Interviewer: The target is a DUF3303 domain-containing protein from Cyanobacteriota, possibly just one domain: MTFYELIWRGEGCGDAADLEEALAFFQELKPKTMDWQAVCADPQYSPTIRRYTSFEAFLDNEDEVETIHPSADLLQRFAPEGPDA

The starting binder is a nanobody: DVQLVESGGGLVQAGGSLRLSCAASGFPLRLYIVYWGRQAPGKGREWVSGISGRLGMEAYASSVKGRFTISRDNAKNTLYLQMNNLKPEDTALYYCARLNSRSGPEFLDYWGQGTQVTVSS

In silico complex, binder last:
């Protein structure tokens, strides 16, 4: 029901059904040469999550109900086994 | 290059079925929001069915719910639309699109050229 739009480098780039999945998705986009502190310090990346009431609401161009700007610490915690190099 | 190429349209009698295909290149379907839209003559574009990226959440416009099914084959990077119980009002140019940004003047979504579906009564 809830739909999360994921924003990376200022563009919509993916989706998630909950916040945990949204944070995990950014792990697939992170440059292998940067850690999350470096990514979050660089304004060109600006990982952002928008929450909508549903996917239909998103396609109907309804307003998001929440915007989340995850911290580097939060993003780091959701990469428990992934290589960060 | 991002490219979307639709196929599978044609002439079909009301009550019939068609399956549309959209071959995508330049990006992996599994990571992006993609959708089928349509445009009837003299009408604006409307979304018909969408599928989200990683999770594959499906959405359908009320006019097609229960009759159309969106799907994708991530290994072939191809999006599909199964259209059943077609009606004359379904007649339109059908196109697939990758959503680039919901905000702003983008219609900067990447679009294919479309495939014509004509449903005779």
């Amino acid at each position: 029901m809830t739909f999360y739009e994921l924003i990376w480098r200022g563009e919509g780039c993916g989706d998630a059904a909950d916040l945990e999945e949204a944070l995990a998705f950014f792990q697939e986009l992170k440059p292998k040469t940067m850690d999350w502190q470096a990514v979050c310090a660089d304004p060109q990346y600006s990982p952002t999550i928008r929450r909508y009431t549903s996917f239909e609401a998103f396609l109907d161009n309804e307003d998001e109900v929440e915007t989340i700007h995850p911290s580097a610490d939060l993003l780091q915690r959701f990469a428990p086994e992934g290589p960060d190099a | 290059d991002v490219q979307l190429v639709e196929s599978g349209g044609g002439l079909v009698q009301a009550g019939g079925s068609l399956r549309l295909s959209c071959a995508a290149s330049g990006f992996p379907l599994r990571l992006y929001i993609v959708y089928w839209g349509r445009q009837a003559p003299g009408k604006g574009r409307e979304w018909v069915s969408g599928i989200s990226g990683r999770l594959g959440m499906e959405a359908y416009a009320s006019s097609v719910k229960g009759r159309f099914t969106i799907s994708r084959d991530n290994a072939k990077n191809t999006l599909y639309l199964q259209m059943n119980n077609l009606k004359p009002e379904d007649t339109a140019l059908y196109y697939c699109a990758r959503l680039n940004s919901r905000s702003g003047p983008e219609f900067l979504d990447y679009w294919g050229q479309g495939t014509q579906v004509t449903v005779s009564s």

How does it sit?

Designer: Its Ile33, Met57, Ala59 and Leu99 cover a patch formed by target Phe3, Phe55 and Phe58. Framework Trp47 meets target Leu59 and Asp60, while the CDR2 loop hydrogen-bonds to target Asp15. Numbering is sequential along each chain, not by an antibody scheme. All structures and substitution effects are computed predictions, not measurements. The best design so far serves as the template.

Interviewer: Would leucine in place of Ile51 and glycine in place of Arg102 improve the binder? Ile51 grazes target Phe55; Arg102 contacts target Phe58, Asn61 and Glu62.

Designer: Probably not; predicted binding looks unchanged, so the template stays. Leu51 remains peripheral and Gly102 makes only faint contacts, suggesting this arginine is dispensable.

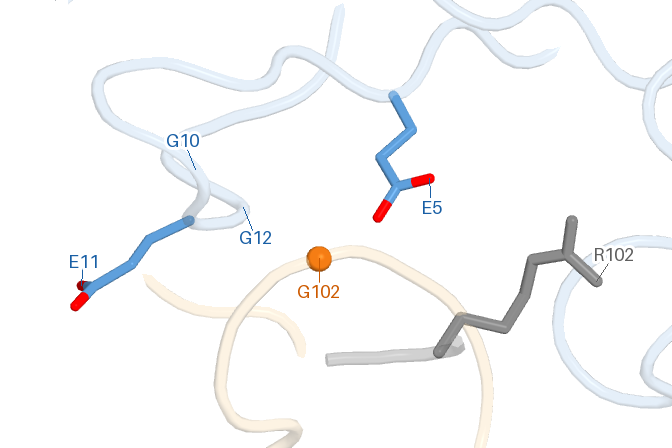
Glycine (orange) in place of Arg102 (gray, old binder overlaid on the new pose), with target Glu5 and Gly10 to Gly12 (blue). Throughout, dashed lines are the polar contacts of just the one model drawn; the text counts only contacts that most of the models share.

Interviewer: Is arginine in place of Gly53, with isoleucine in place of Leu99, an improvement or a regression? Gly53's backbone hydrogen-bonds to target Asp15; Leu99 rests against target Phe58.

Designer: A predicted improvement, and the new template. Arg53 keeps that bond, forms a salt bridge with target Glu5 and lies along Gly12 to Asp15. Ile99 still meets Phe58. Positive charge in this acidic area plausibly helps, though neither substitution is isolated.

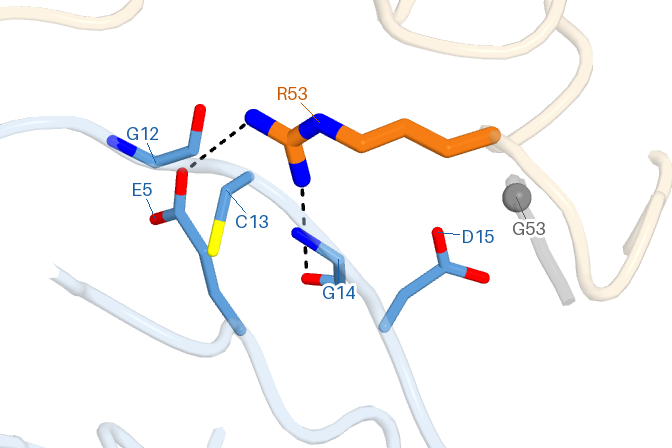
Arginine in place of Gly53, with target Glu5 and Gly12 to Asp15.

Interviewer: Are asparagine in place of Arg54 and arginine in place of Glu106 favourable? Arg54 touches target Phe25 and pairs with Glu28; Glu106 has no steady partner.

Designer: Yes, favourable in the prediction, and both carry forward. Asn54 hydrogen-bonds to target Asp15, while Arg106 reaches target Phe58, Leu59 and Asn61. Added contacts in either loop could explain the gain.

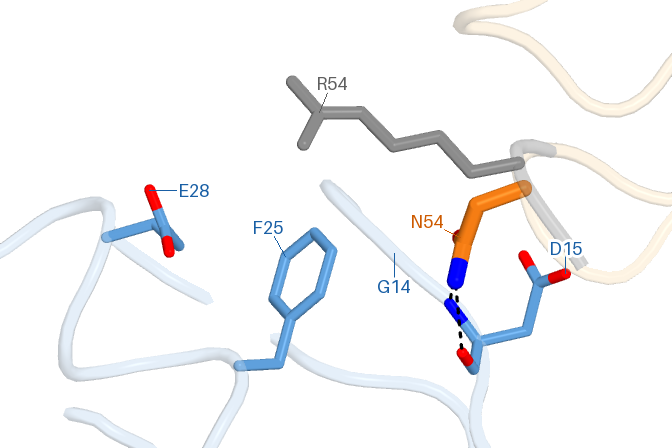
Asparagine in place of Arg54, with target Asp15, Phe25 and Glu28.

Interviewer: Do glutamate in place of Met57 and threonine in place of Glu58 leave binding intact? Met57 covers target Met1, Phe3 and Phe55; Glu58 skims target Phe55 and Glu56.

Designer: Yes, predicted binding is essentially untouched; the template stays. Glu57 retains Phe55 but approaches the like-charged target Glu56, and Thr58 remains marginal. The contacts don't explain this tolerance.

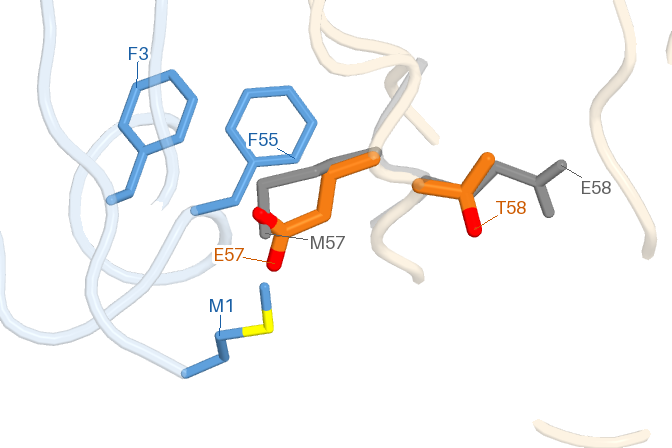
Glutamate and threonine in place of Met57 and Glu58, with target Met1, Phe3 and Phe55.

Interviewer: With lysine in place of Arg102 and aspartate in place of Ser103, is the binder stronger or weaker? Arg102 now pairs with target Glu11 and bonds through its backbone to Arg50; Ser103 brushes target Gly10 and Arg50.

Designer: Neither; it is expected to bind equivalently, leaving the template unchanged. Lys102 loses the salt bridge, while Asp103 gains a backbone hydrogen bond with target Gly10. These may offset each other, or matter little.

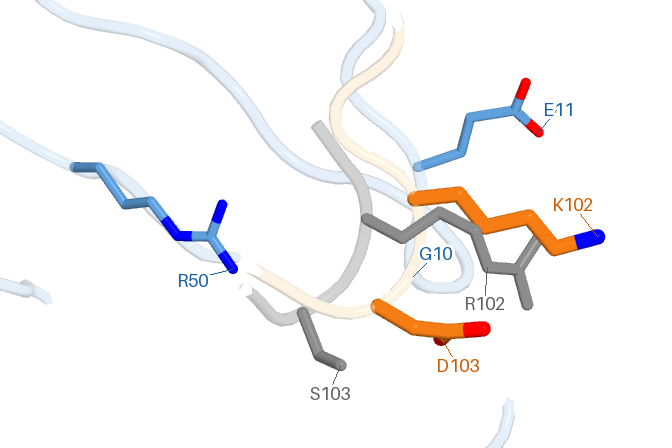
Lysine and aspartate in place of Arg102 and Ser103, with target Gly10, Glu11 and Arg50.

Interviewer: Would lysine in place of Arg53 and leucine in place of Arg102 make it better? Arg53 now bridges target Glu5 and Asp15; Arg102 pairs with target Glu11.

Designer: Probably not; predicted binding looks far worse, so both are dropped. Lys53 makes neither salt bridge, and Leu102 lies against target Ile7, Gly10 and Glu11. Since position 102 tolerates other changes, the likelier loss is Arg53's flat guanidinium group, which can engage several partners at once.

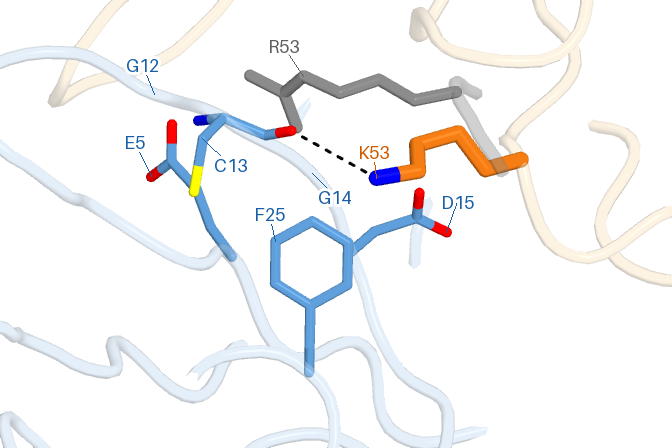
Lysine in place of Arg53, with target Glu5, Gly14 and Asp15.

Interviewer: Take phenylalanine in place of Tyr35, proline in place of Arg53 and threonine in place of Arg106. Tyr35 grazes target Leu59, Arg53 holds target Glu5 and Asp15, and Arg106 meets target Phe58, Leu59 and Asn61. Improvement or regression?

Designer: A large predicted regression; the template stays. Pro53 touches target Gly14 and Asp15 but has neither charge nor a backbone hydrogen to donate. Phe35 and Thr106 lack steady contacts. Losing both arginines probably contributes.

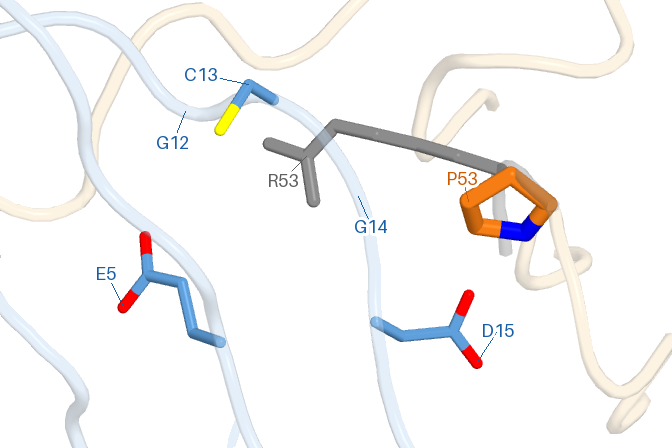
Proline in place of Arg53, with target Glu5, Gly14 and Asp15.

Interviewer: Could you say whether leucines in place of Glu58 and Ser103 are favourable? The former skims target Phe55 and Glu56, the latter target Gly10 and Arg50.

Designer: Neutral in the prediction, so neither is kept. Leu58 stays marginal, while Leu103 settles against target Ile7, Gly10 and Thr48. Extra contact here apparently adds little.

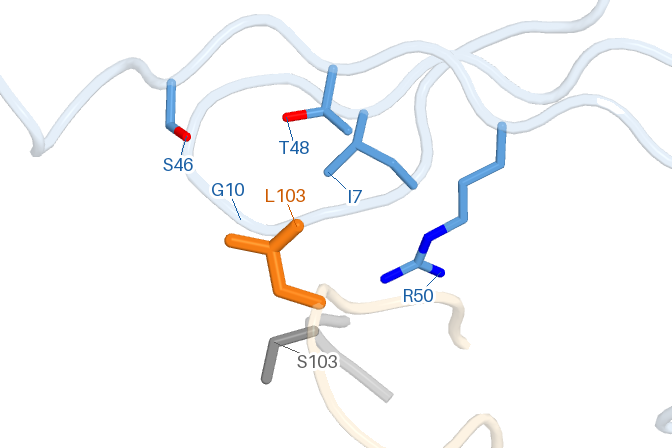
Leucine in place of Ser103, with target Ile7, Gly10, Thr48 and Arg50.

Interviewer: Do leucine in place of Gly50 and glutamine in place of Met57 leave binding intact? Gly50 lightly touches target Phe55 and Leu59; Met57 covers target Met1, Phe3 and Phe55.

Designer: No, predicted binding is severely impaired, and the template stands. The variant cannot be placed reliably. Since position 57 accepts glutamate, I suspect crowding by Leu50.

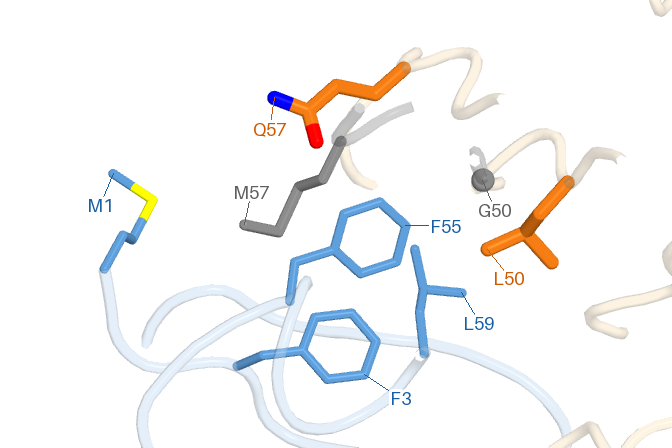
Leucine and glutamine in place of Gly50 and Met57, with target Phe3, Phe55 and Leu59.

Interviewer: Is a variant with alanine in place of Arg53 and glycine in place of Arg102 stronger or weaker? Arg53 pairs with target Glu5 and Asp15, and Arg102 with target Glu11.

Designer: Weaker by prediction, and not retained. Ala53 keeps the backbone bond to target Asp15 and Gly102 makes one to Glu5, but all three salt bridges disappear. Losing Arg53 is the likelier cause, though the contacts don't explain why this variant suffers less than the Lys53 one.

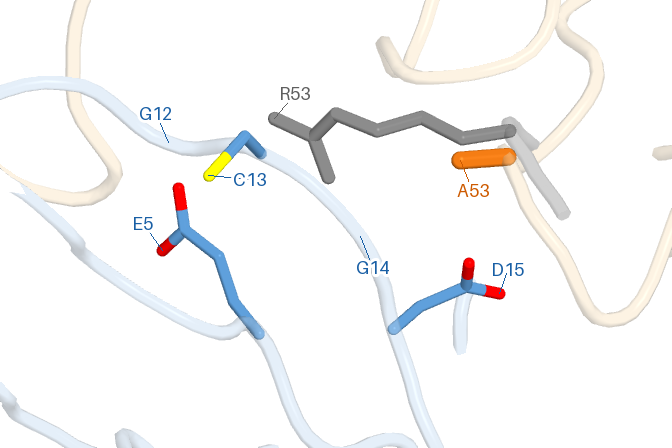
Alanine in place of Arg53, with target Glu5 and Gly12 to Asp15.

Interviewer: Would arginine in place of Ile33 and tyrosine in place of Ala59 make it better? Ile33 sits against target Phe3, Phe55 and Phe58; Ala59 against target Phe55 and Glu56.

Designer: Probably not; predicted binding looks far worse, and the template stays. No dependable arrangement emerges. Burying charge among aromatic rings could be costly, as could fitting tyrosine into an alanine's space.

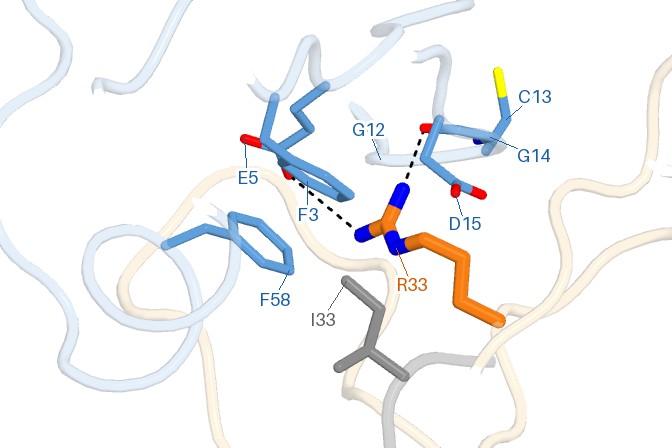
Arginine in place of Ile33, with target Phe3, Glu5 and Phe58.

Interviewer: Consider valines in place of Tyr35 and Gly50, with lysine in place of Ser101. Tyr35 grazes target Leu59, Gly50 brushes target Phe55 and Leu59, and Ser101 hydrogen-bonds to target Glu5. Improvement or regression?

Designer: A large predicted regression, so none is kept. Val35 has no steady partner, Val50 presses against target Phe55 and Leu59, and Lys101 loses the Glu5 bond. The binder shifts, and Trp47 loses target Glu56 and Asp60. Bulk at position 50 is again a plausible cause.

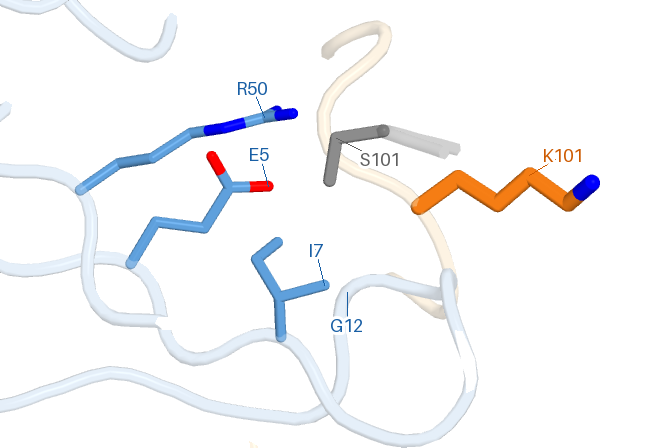
Lysine in place of Ser101, with target Glu5, Ile7, Gly12 and Arg50.

Interviewer: Are lysine in place of Arg53 and phenylalanine in place of Ile99 favourable? Arg53 bridges target Glu5 and Asp15; Ile99 rests on target Phe58.

Designer: No, strongly unfavourable in the prediction; the template stands. Phe99 reaches target Phe58 and Leu59. Lys53 bonds to the backbone of target Gly12 but again forms neither salt bridge, suggesting that charge alone is insufficient, though Phe99 may also hurt.

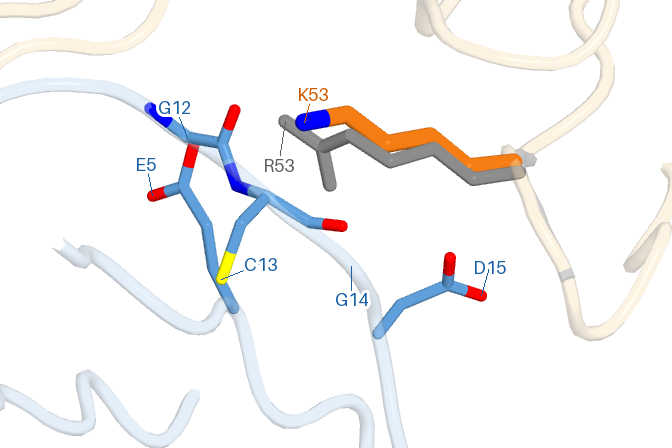
Lysine in place of Arg53, with target Glu5 and Gly12 to Asp15.

Interviewer: Do arginine in place of Asn54, glycine in place of Ser101 and glutamate in place of Arg106 leave binding intact? Asn54 bonds to target Asp15, Ser101 to target Glu5, and Arg106 to target Leu59 and Asn61.

Designer: No, predicted binding falls sharply, so all are dropped. Arg54 pairs with target Glu28 instead, while Gly101 and Glu106 make only faint contacts. The lost hydrogen bonds probably add up.

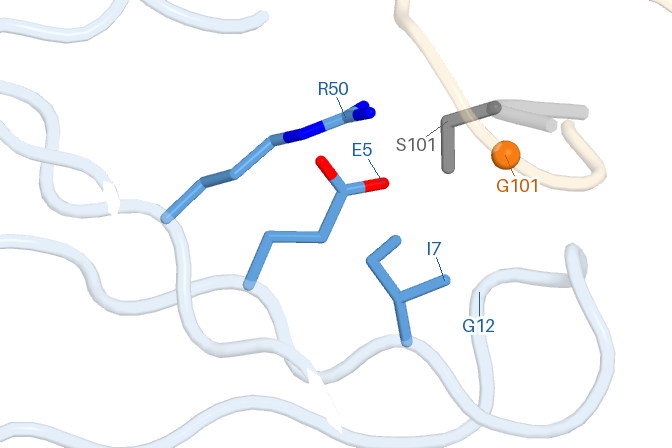
Glycine in place of Ser101, with target Glu5, Ile7, Gly12 and Arg50.

Interviewer: What about alanine in place of Arg53, threonine in place of Ser103 and glutamate in place of Arg106? Arg53 holds target Glu5 and Asp15, Ser103 skims target Gly10 and Arg50, and Arg106 meets target Phe58, Leu59 and Asn61. Stronger or weaker?

Designer: It is expected to be weaker, and the template stays. Ala53 loses both salt bridges, Thr103 grazes target Arg50, and Glu106 finds no steady partner. Removing the two arginines' contacts likely explains the decline.

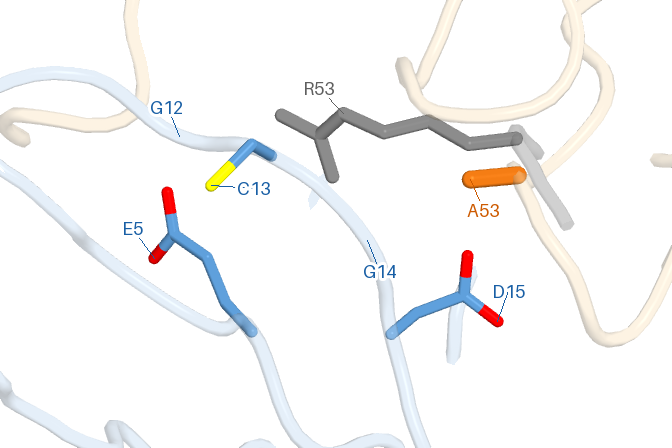
Alanine in place of Arg53, with target Glu5, Gly14 and Asp15.

Interviewer: Would serines in place of Leu55 and Pro105 improve it? Leu55 lies along target Asp15 to Ala17; Pro105 brushes target Asn61.

Designer: Probably not; predicted binding looks unchanged, so neither is kept. Ser55 trades contact with target Ala17 for another hydrogen bond to Asp15, perhaps an even exchange. Ser105 has no steady contact.

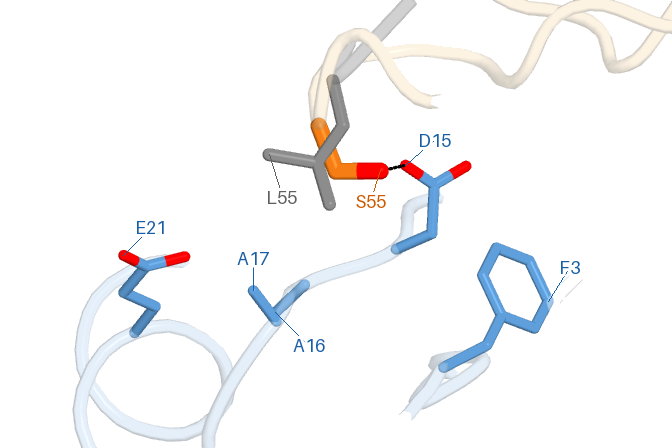
Serine in place of Leu55, with target Asp15, Ala16 and Ala17.

Interviewer: Take threonine in place of Val34 and leucines in place of Asn100 and Arg102. The first two lack steady contacts; Arg102 pairs with target Glu11 and bonds through its backbone to Arg50. Improvement or regression?

Designer: A predicted improvement, and all three carry forward. Leu100 rests against target Glu11, Leu102 keeps only the backbone bond, and Thr34 makes no steady contact. Ser103 and Arg106 gain hydrogen bonds to target Gly10 and Tyr52, respectively. The CDR3 loop may sit better, but no single substitution can take the credit.

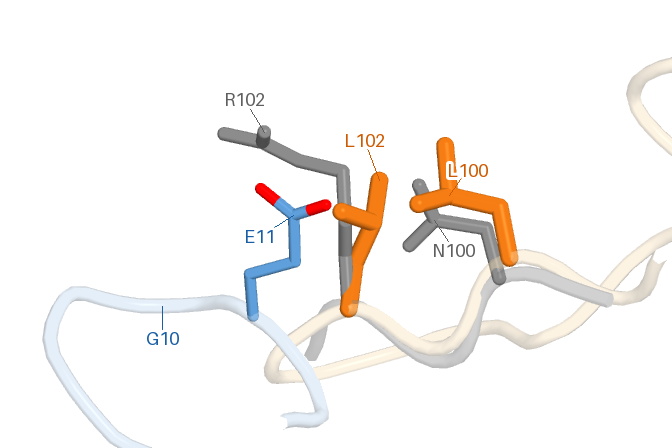
Leucines in place of Asn100 and Arg102, with target Gly10 and Glu11.

Interviewer: Which design is best overall?

Designer: That variant, with a confidently modelled interface and far better predicted binding than the start. It carries Thr34, Arg53, Asn54, Ile99, Leu100, Leu102 and Arg106: DVQLVESGGGLVQAGGSLRLSCAASGFPLRLYITYWGRQAPGKGREWVSGISRNLGMEAYASSVKGRFTISRDNAKNTLYLQMNNLKPEDTALYYCARILSLSGPRFLDYWGQGTQVTVSS

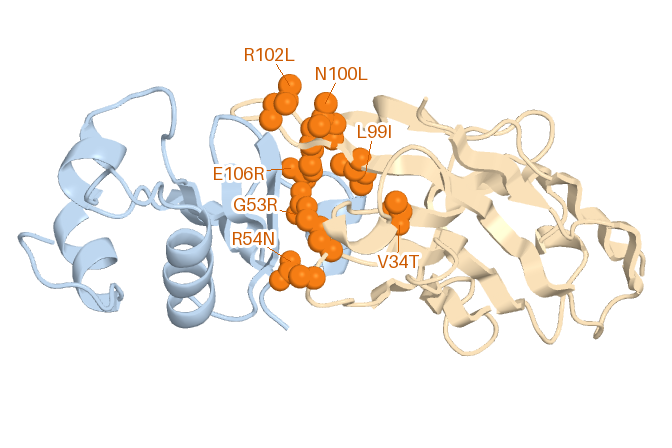
The final complex, with the target pale blue, the binder pale orange and side chains that differ from the start as orange spheres.

Interviewer: What does this target want from a binder?

Designer: The predictions favour nonpolar cover for target Phe3, Phe55 and Phe58, supplied by binder Ile33, Met57, Ala59 and Ile99, with Trp47 alongside. Around that patch, they favour arginine at binder position 53 to bridge target Glu5 and Asp15, small hydrogen-bonding residues at 54 and 101, and arginine at 106 against target Tyr52, Phe58 and Asn61. Binder positions 55, 57, 58, 102 and 103 accept some variety. The predictions argue against replacing Arg53 or Arg106, adding bulk at 50 or 59, and putting charge at 33, though each of those substitutions comes with others.